Designing a nanobody against a DUF86 protein

The target was a DUF86 domain-containing protein from Schaalia cardiffensis, possibly a single domain of it. The site spanned several helices and their adjoining loops, mixing hydrophobic and charged side chains.

Target sequence: MTRESVSVEELIAALNELKAQVEWIVERGHGAFVASTSEAGVLQLAASHAVIRLQAIIEDFPEGFTQNNSDLPFPLVRGMRNRMAHGYHEIDPQILWRTAERDLPDLIESLLHHLDSSQ

Starting nanobody, the first working design: EVQLVESGGGLVQPGGSLRLSCTASGMGFTIIGMGWYRQAPGNQRELAATIFLEVLTAYADSVKGRFTISRDKNTVYLQMNSLKPEDTAVYYCHLAAISSGGKLRQYWGQGTQVTVSS

The predicted pose of the binder on its target:
């Protein structure tokens, strides 16, 4: 059950890749995101997956790093590790849009800042 | 400064229901996640339920199907149905947020006692 540890470099790369994907989704625009179209459905699935992906990246933060950065919200994230399968529950497209447009980018940048400062 | 105000605990019979609430107040913070952890006598604190970025929920296996977490702006709720004696614990509100200056921080409530007993 022991997972191979993920390097800080790998975490930074994953975060930057996710940031680029989220930026692409937002670039499609609010109207395309919330419409009753197949395109909107794909965009909403992508945004939902981005949240799930980010949660998984945070769970891979090394124990030594977390102890040196005690104010990181790891109890929240680590509590999720073995609990929920990714749900198939519907999420309000307006909530997903705000998450993709603002909350995801803000969190990604905050995490990148913490990882860069630790180097 | 962020403050957490918890309410809703108490004494209930097995099979009963309780609804916990926790409101985060203050200035200059962005909520990343909220939830509840619980600690029964003689045990370690454990996750009961959490909601991450208003999108992803997680529950302890022992409460799935009985507890429901939801969030409305700065307030998180835990609806606890079909309560069992093993749900007896202190329930702590947990907040993860980005504070001023972009720092990730976590906050814990003072705890609310839930007692399920005949």
């Amino acid at each position: 059950m022991t997972r191979e540890s993920v390097s800080v470099e790998e975490l930074i790369a994953a975060l930057n890749e996710l940031k680029a994907q989220v930026e692409w989704i937002v670039e499609r625009g609010h109207g395309a995101f919330v419409a009753s179209t197949s395109e909107a459905g794909v965009l909403q699935l992508a945004a939902s997956h981005a949240v799930i992906r980010l949660q998984a990246i945070i769970e891979d933060f090394p124990e030594g790093f977390t102890q040196n950065n005690s104010d990181l919200p790891f109890p929240l994230v680590r509590g999720m590790r073995n609990r929920m399968a990714h749900g198939y529950h519907e999420i309000d497209p307006q909530i997903l849009w705000r998450t993709a447009e603002r909350d995801l980018p803000d969190l990604i940048e905050s995490l990148l800042h913490h990882l860069d400062s630790s180097q | 400064e962020v403050q957490l105000v918890e309410s809703g605990g108490g004494l209930v019979q097995p099979g009963g229901s309780l609804r916990l609430s926790c409101t985060a107040s203050g200035m200059g913070f962005t909520i990343i996640g909220m939830g509840w952890y619980r600690q029964a006598p003689g045990n370690q604190r454990e996750l009961a339920a959490t909601i991450f970025l208003e999108v992803l929920t997680a529950y302890a296996d022992s409460v799935k199907g009985r507890f429901t977490i939801s969030r409305d702006k700065n307030t998180v709720y835990l609806q606890m149905n079909s309560l069992k004696p093993e749900d007896t614990a202190v329930y702590y509100c947990h907040l993860a947020a980005i504070s001023s200056g972009g720092k990730l921080r976590q906050y814990w409530g003072q705890g609310t006692q839930v007692t399920v007993s005949s």

All structures and outcomes were computed, with each effect inferred by comparing predicted interfaces, and none was measured. Residues are numbered sequentially along each chain, not by an antibody scheme.

1. The L56M/L104E mutant had lower predicted affinity than the working design. In the binder, CDR2's L56 had lain against target V51, I52, Q55 and M80, and CDR3's L104 among target L72, P73, L107 and L111. The mutant had no reliable pose, but a carboxylate probably suited that second, hydrophobic patch poorly.

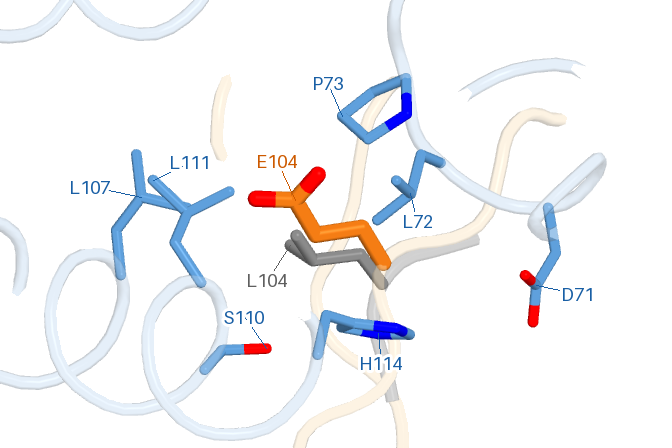
L104E overlaid on the earlier pose near target L72, P73 and L111, with the old side chain gray, the new one orange and target residues blue. Dashes in these pictures mark polar contacts in a single prediction; only those that persist from model to model count as bonds in the text.

2. The I32R/I98M mutant was predicted to bind far less tightly. Both isoleucines, in CDR1 and CDR3 respectively, had touched target L107. No dependable complex emerged, though a charge and a more flexible chain may have covered that leucine less well.

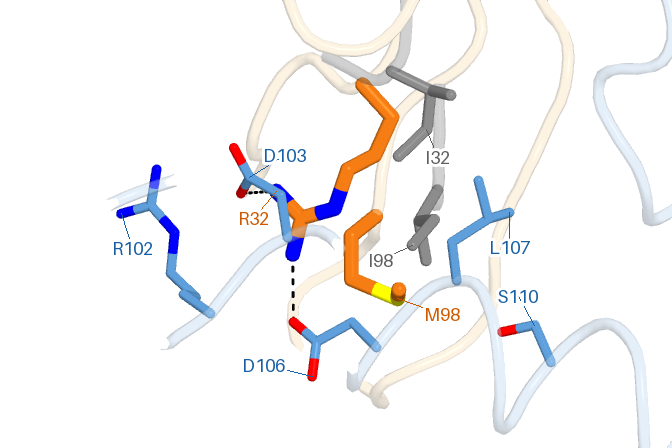
I32R/I98M near target D103, D106 and L107.

3. With G102V/L104W, the modelled grip was far tighter. In CDR3, valine kept glycine's backbone hydrogen bond to target S110 and added packing on H113. Tryptophan retained leucine's hydrophobic partners and also bonded to S110, a combination its large ring and indole NH allow. Either substitution could have outweighed the hydrogen bonds lost by binder Y37 and R105. This became the working design.

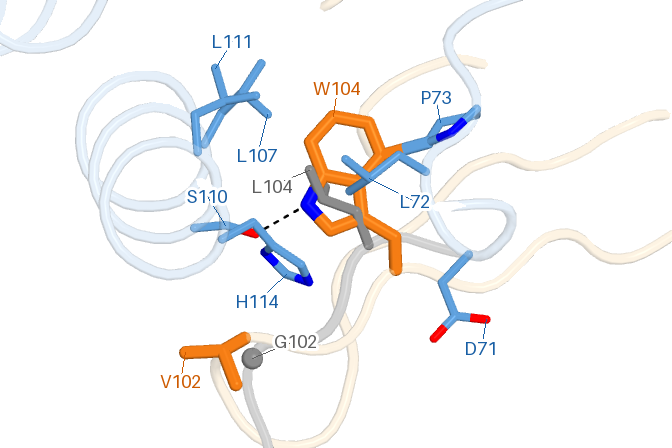
G102V/L104W, with target L72, P73, S110 and L111.

4. With F52Y/R105Y, the complex was expected to be far less stable. Binder F52, in CDR2, had nestled among target V51, Q55, V77, M80 and L107, whereas CDR3's R105 only grazed target D71. The mutant's placement was uncertain, but burying a hydroxyl among mostly nonpolar neighbours was a plausible cost.

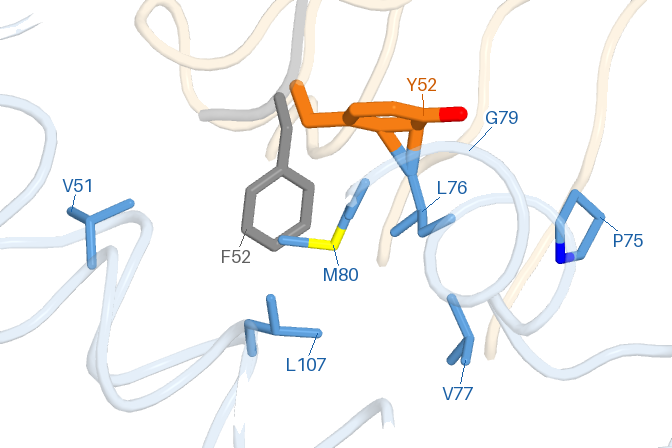
F52Y near target V51, V77, M80 and L107.

5. F52W/V55R lost heavily on predicted binding. It enlarged the binder's ring at 52 and put a charge where CDR2's V55 had met target V51 and I91. Without a trustworthy pose, crowding and charge burial remained only possible explanations.

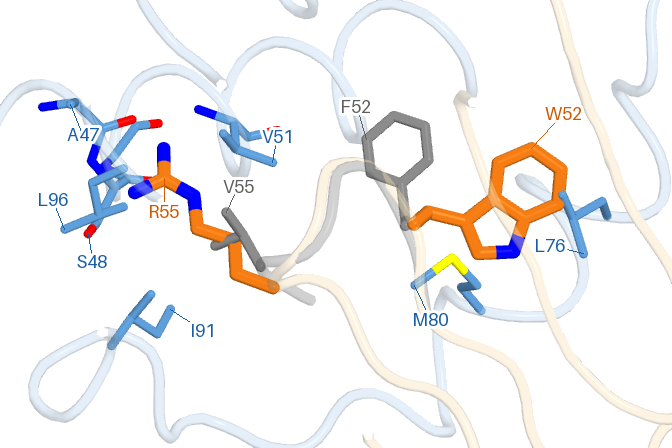
F52W/V55R overlaid on the earlier pose near target V51, M80 and I91.

6. For T30V/W104L, the computed advantage lay firmly with the working design. Valine in CDR1 touched target L107 but could not reproduce threonine's hydrogen bond to D106. Leucine met target F65 and L72, giving up tryptophan's bond to S110 and its packing on L111 and H114. Both losses may have mattered.

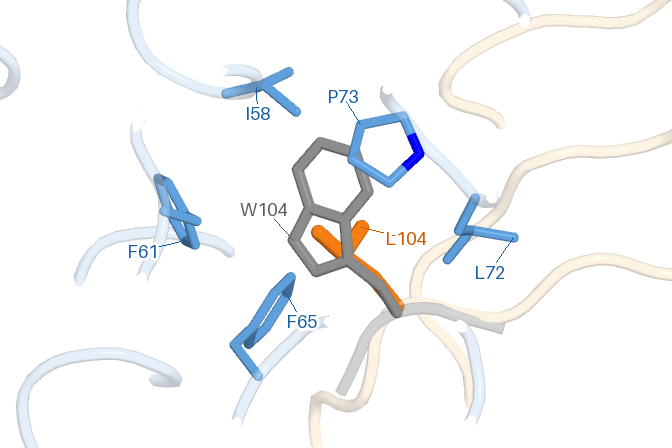
W104L near target F65, L72 and P73, with the old binder overlaid on the new pose.

7. I32W/V102Q sharply reduced predicted affinity. A bulky ring replaced the isoleucine against target L107, and a polar chain replaced the valine against target H113. No convincing arrangement was found, so neither could be singled out.

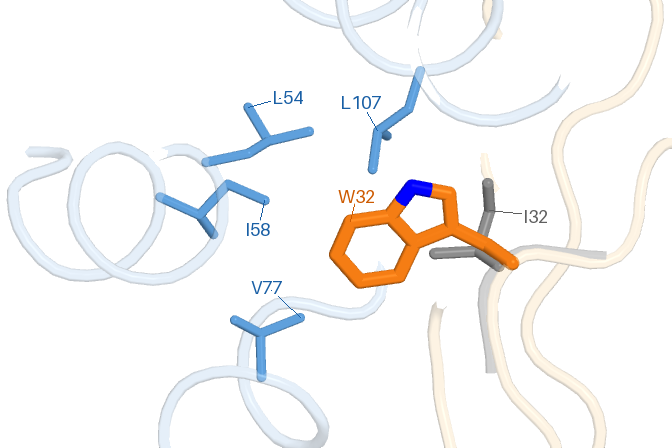
I32W overlaid on the earlier pose near target I58, V77 and L107.

8. The F52M/I98F mutant was modelled to bind much more weakly. It removed the binder's ring from beside target V77 and M80 and introduced one beside D106 and L107. Its pose was unresolved, but since both new residues were hydrophobic, shape probably mattered too.

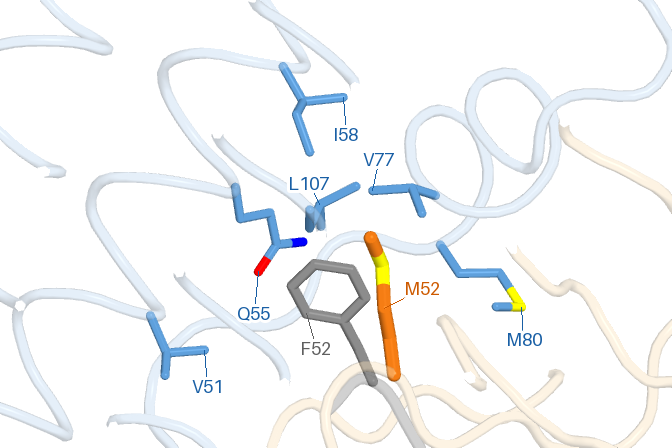
F52M among target V51, Q55, V77 and M80.

9. T30L/L53R gave a far looser predicted grip. Leucine removed the CDR1 hydroxyl that had bonded to target D106. In CDR2, arginine replaced a leucine resting on target V51, L104 and L107, where a charge might be costly despite nearby D103. The prediction settled on no clear pose.

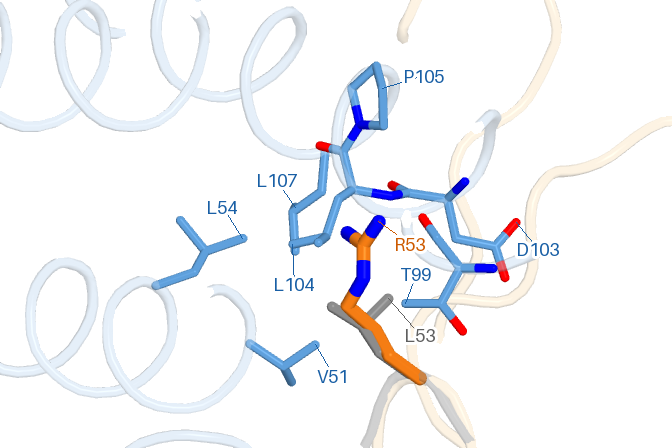
L53R overlaid on the earlier pose near target V51, D103, L104 and L107.

10. With E54R/T57K, both in CDR2, the complex was expected to be more stable. Glutamate had formed a salt bridge with target R98 while lying near the like-charged D103. Arginine reversed that arrangement, bridging to D103 and sitting near R98, and added packing on T99. Lysine simply kept threonine's backbone bond to target A85. The contacts pointed toward R54, though it was not tested alone. Both substitutions joined the working design.

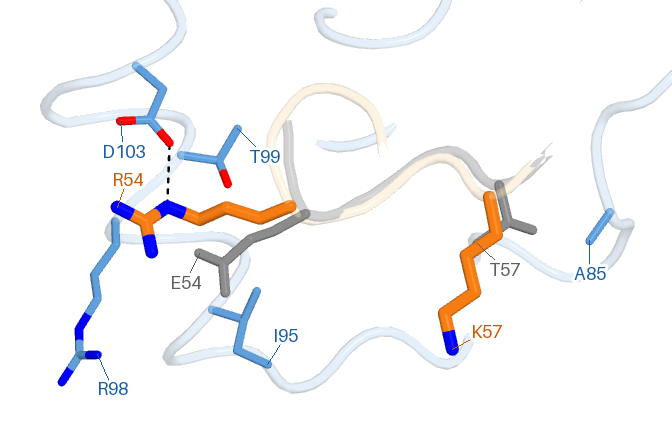
E54R/T57K near target A85, R98, T99 and D103.

11. A58E/W104L lost on predicted binding. Glutamate in CDR2 gained a salt bridge to target R83, but binder K57 and Y59 lost their backbone bonds to target A85 and R83. Leucine reached only target L72 and P73, relinquishing S110, L111 and H114. The new ion pair apparently could not compensate.

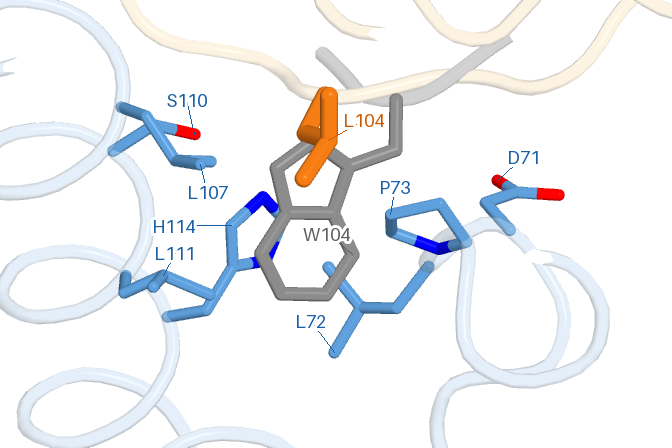
W104L near target L72, P73, S110 and H114.

12. For I98D/Q106N, the prediction strongly favored the working design. In CDR3, aspartate replaced an isoleucine touching target D106 and L107, while asparagine shortened a side chain touching target L72. Repulsion from D106 was plausible, though there was no credible pose to check.

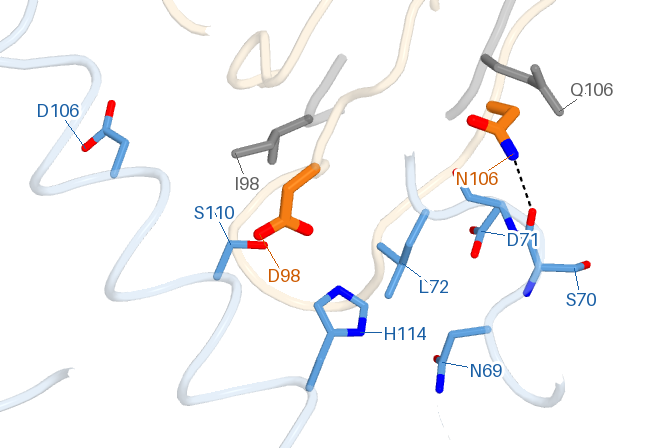
I98D/Q106N near target D71, L72 and D106.

13. V55F/V102E greatly lowered computed affinity. Phenylalanine kept valine's partners and also reached target S48, Y88 and L96, but neighbouring binder L53 lost its backbone bond to target T99. Glutamate gave up packing on target H113 and a backbone bond to H114, merely brushing them and the like-charged E109. Broader contact in CDR2 evidently did not offset these changes.

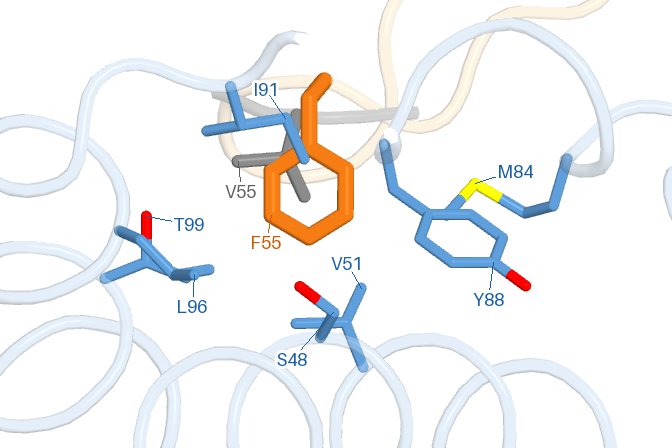
V55F among target S48, V51, Y88, I91 and L96.

14. The G33T/L56I mutant was predicted to bind more tightly. In CDR1, threonine supplied a small side chain against target L76, which glycine had scarcely reached, and framework L47 of the binder also met L76. Isoleucine kept leucine's contacts with target V51, I52, Q55 and M84. Better coverage of L76 may have helped, although binder T50 lost its hold there and the substitutions were not separated. This became the working design.

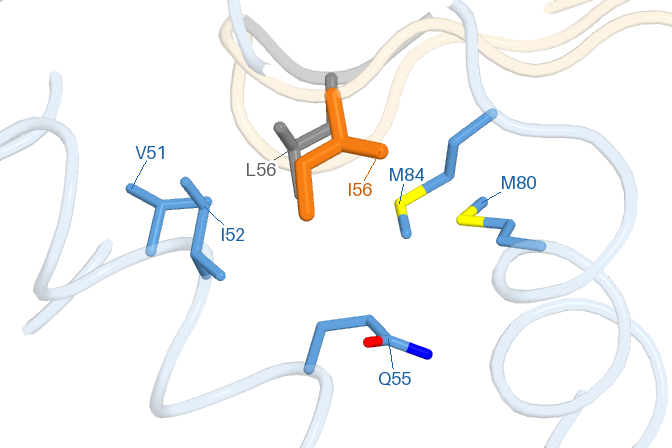
L56I against target V51, I52, Q55 and M84.

15. T33Y/Y59W loosened the modelled grip. Tyrosine left target L76 to bond with Q55 and touch P73, V77 and M80, while binder F52 lost contact with V77. In CDR2, tryptophan still rested on target A85 but lacked the backbone bond to R83. The larger rings may have disturbed the existing fit.

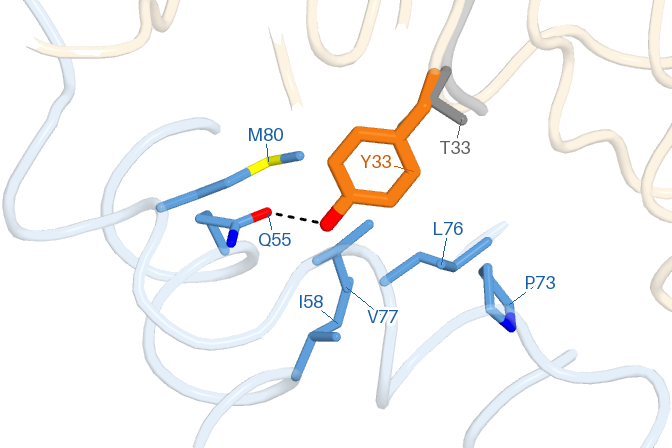
T33Y near target Q55, L76, V77 and M80.

16. With T30G/F52Y, the predicted complex was far less stable. Glycine made no lasting contact where threonine had bonded to target R102 and D106. Tyrosine only skimmed target I58 and L107, abandoning phenylalanine's packing on V51, Q55, V77 and M80. This fitted a poor tolerance for the hydroxyl at 52, without isolating it.

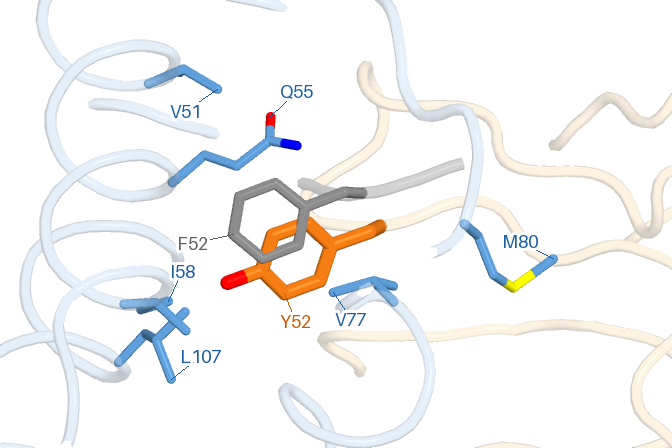
F52Y near target V51, I58, M80 and L107.

17. F29Y/I32N, both in CDR1, lost on predicted binding. Position 29 no longer made its backbone bond to target R102. Asparagine touched target P73 in place of isoleucine's L72 and L107, and binder T33 and L47 came away from target L76. A polar amide was probably a poor cover for those leucines.

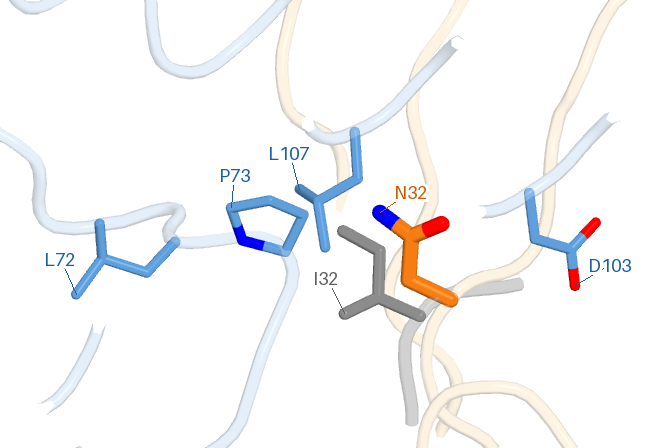
I32N near target L72, P73 and L107.

The best design was mutant 14, carrying G33T/E54R/L56I/T57K/G102V/L104W. It was predicted to bind far better than the start, with a confidently modelled interface.

Final sequence: EVQLVESGGGLVQPGGSLRLSCTASGMGFTIITMGWYRQAPGNQRELAATIFLRVIKAYADSVKGRFTISRDKNTVYLQMNSLKPEDTAVYYCHLAAISSGVKWRQYWGQGTQVTVSS

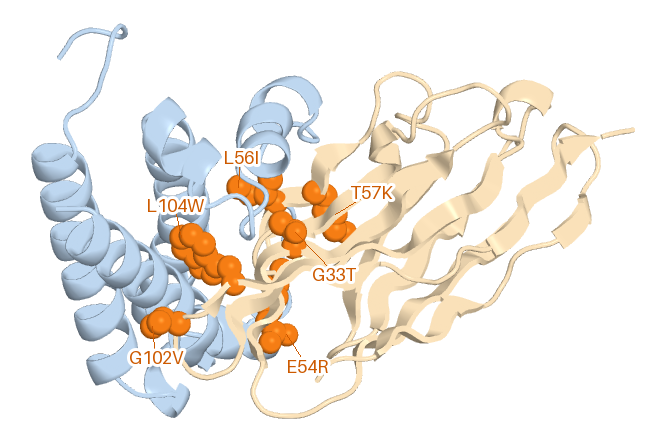
The final complex, with the target pale blue, the binder pale orange and side chains that differ from the start as orange spheres.

For this target, the predictions favored well-fitted hydrophobic side chains, bearing in mind that substitutions were always tested in pairs. In the binder's CDR2, that meant phenylalanine at 52 against target V51, V77, M80 and L107, with aliphatic residues at 53, 55 and 56. In CDR3, it meant tryptophan at 104, reaching target L72, L111 and H114 and bonding to S110, and valine at 102 against H113. Isoleucines at 32 and 98 covered target L107, and a small threonine at 33 met L76.

The favored polar contacts were binder T30 with target R102 and D106, binder R54 with target D103, and the backbone of binder 57 and 59 with target A85 and R83. The predictions discouraged replacing F52, removing the hydroxyl at 30, shrinking W104, placing large rings at 32, 33, 55 or 98, and introducing charge at 32, 53, 55, 98, 102 or 104.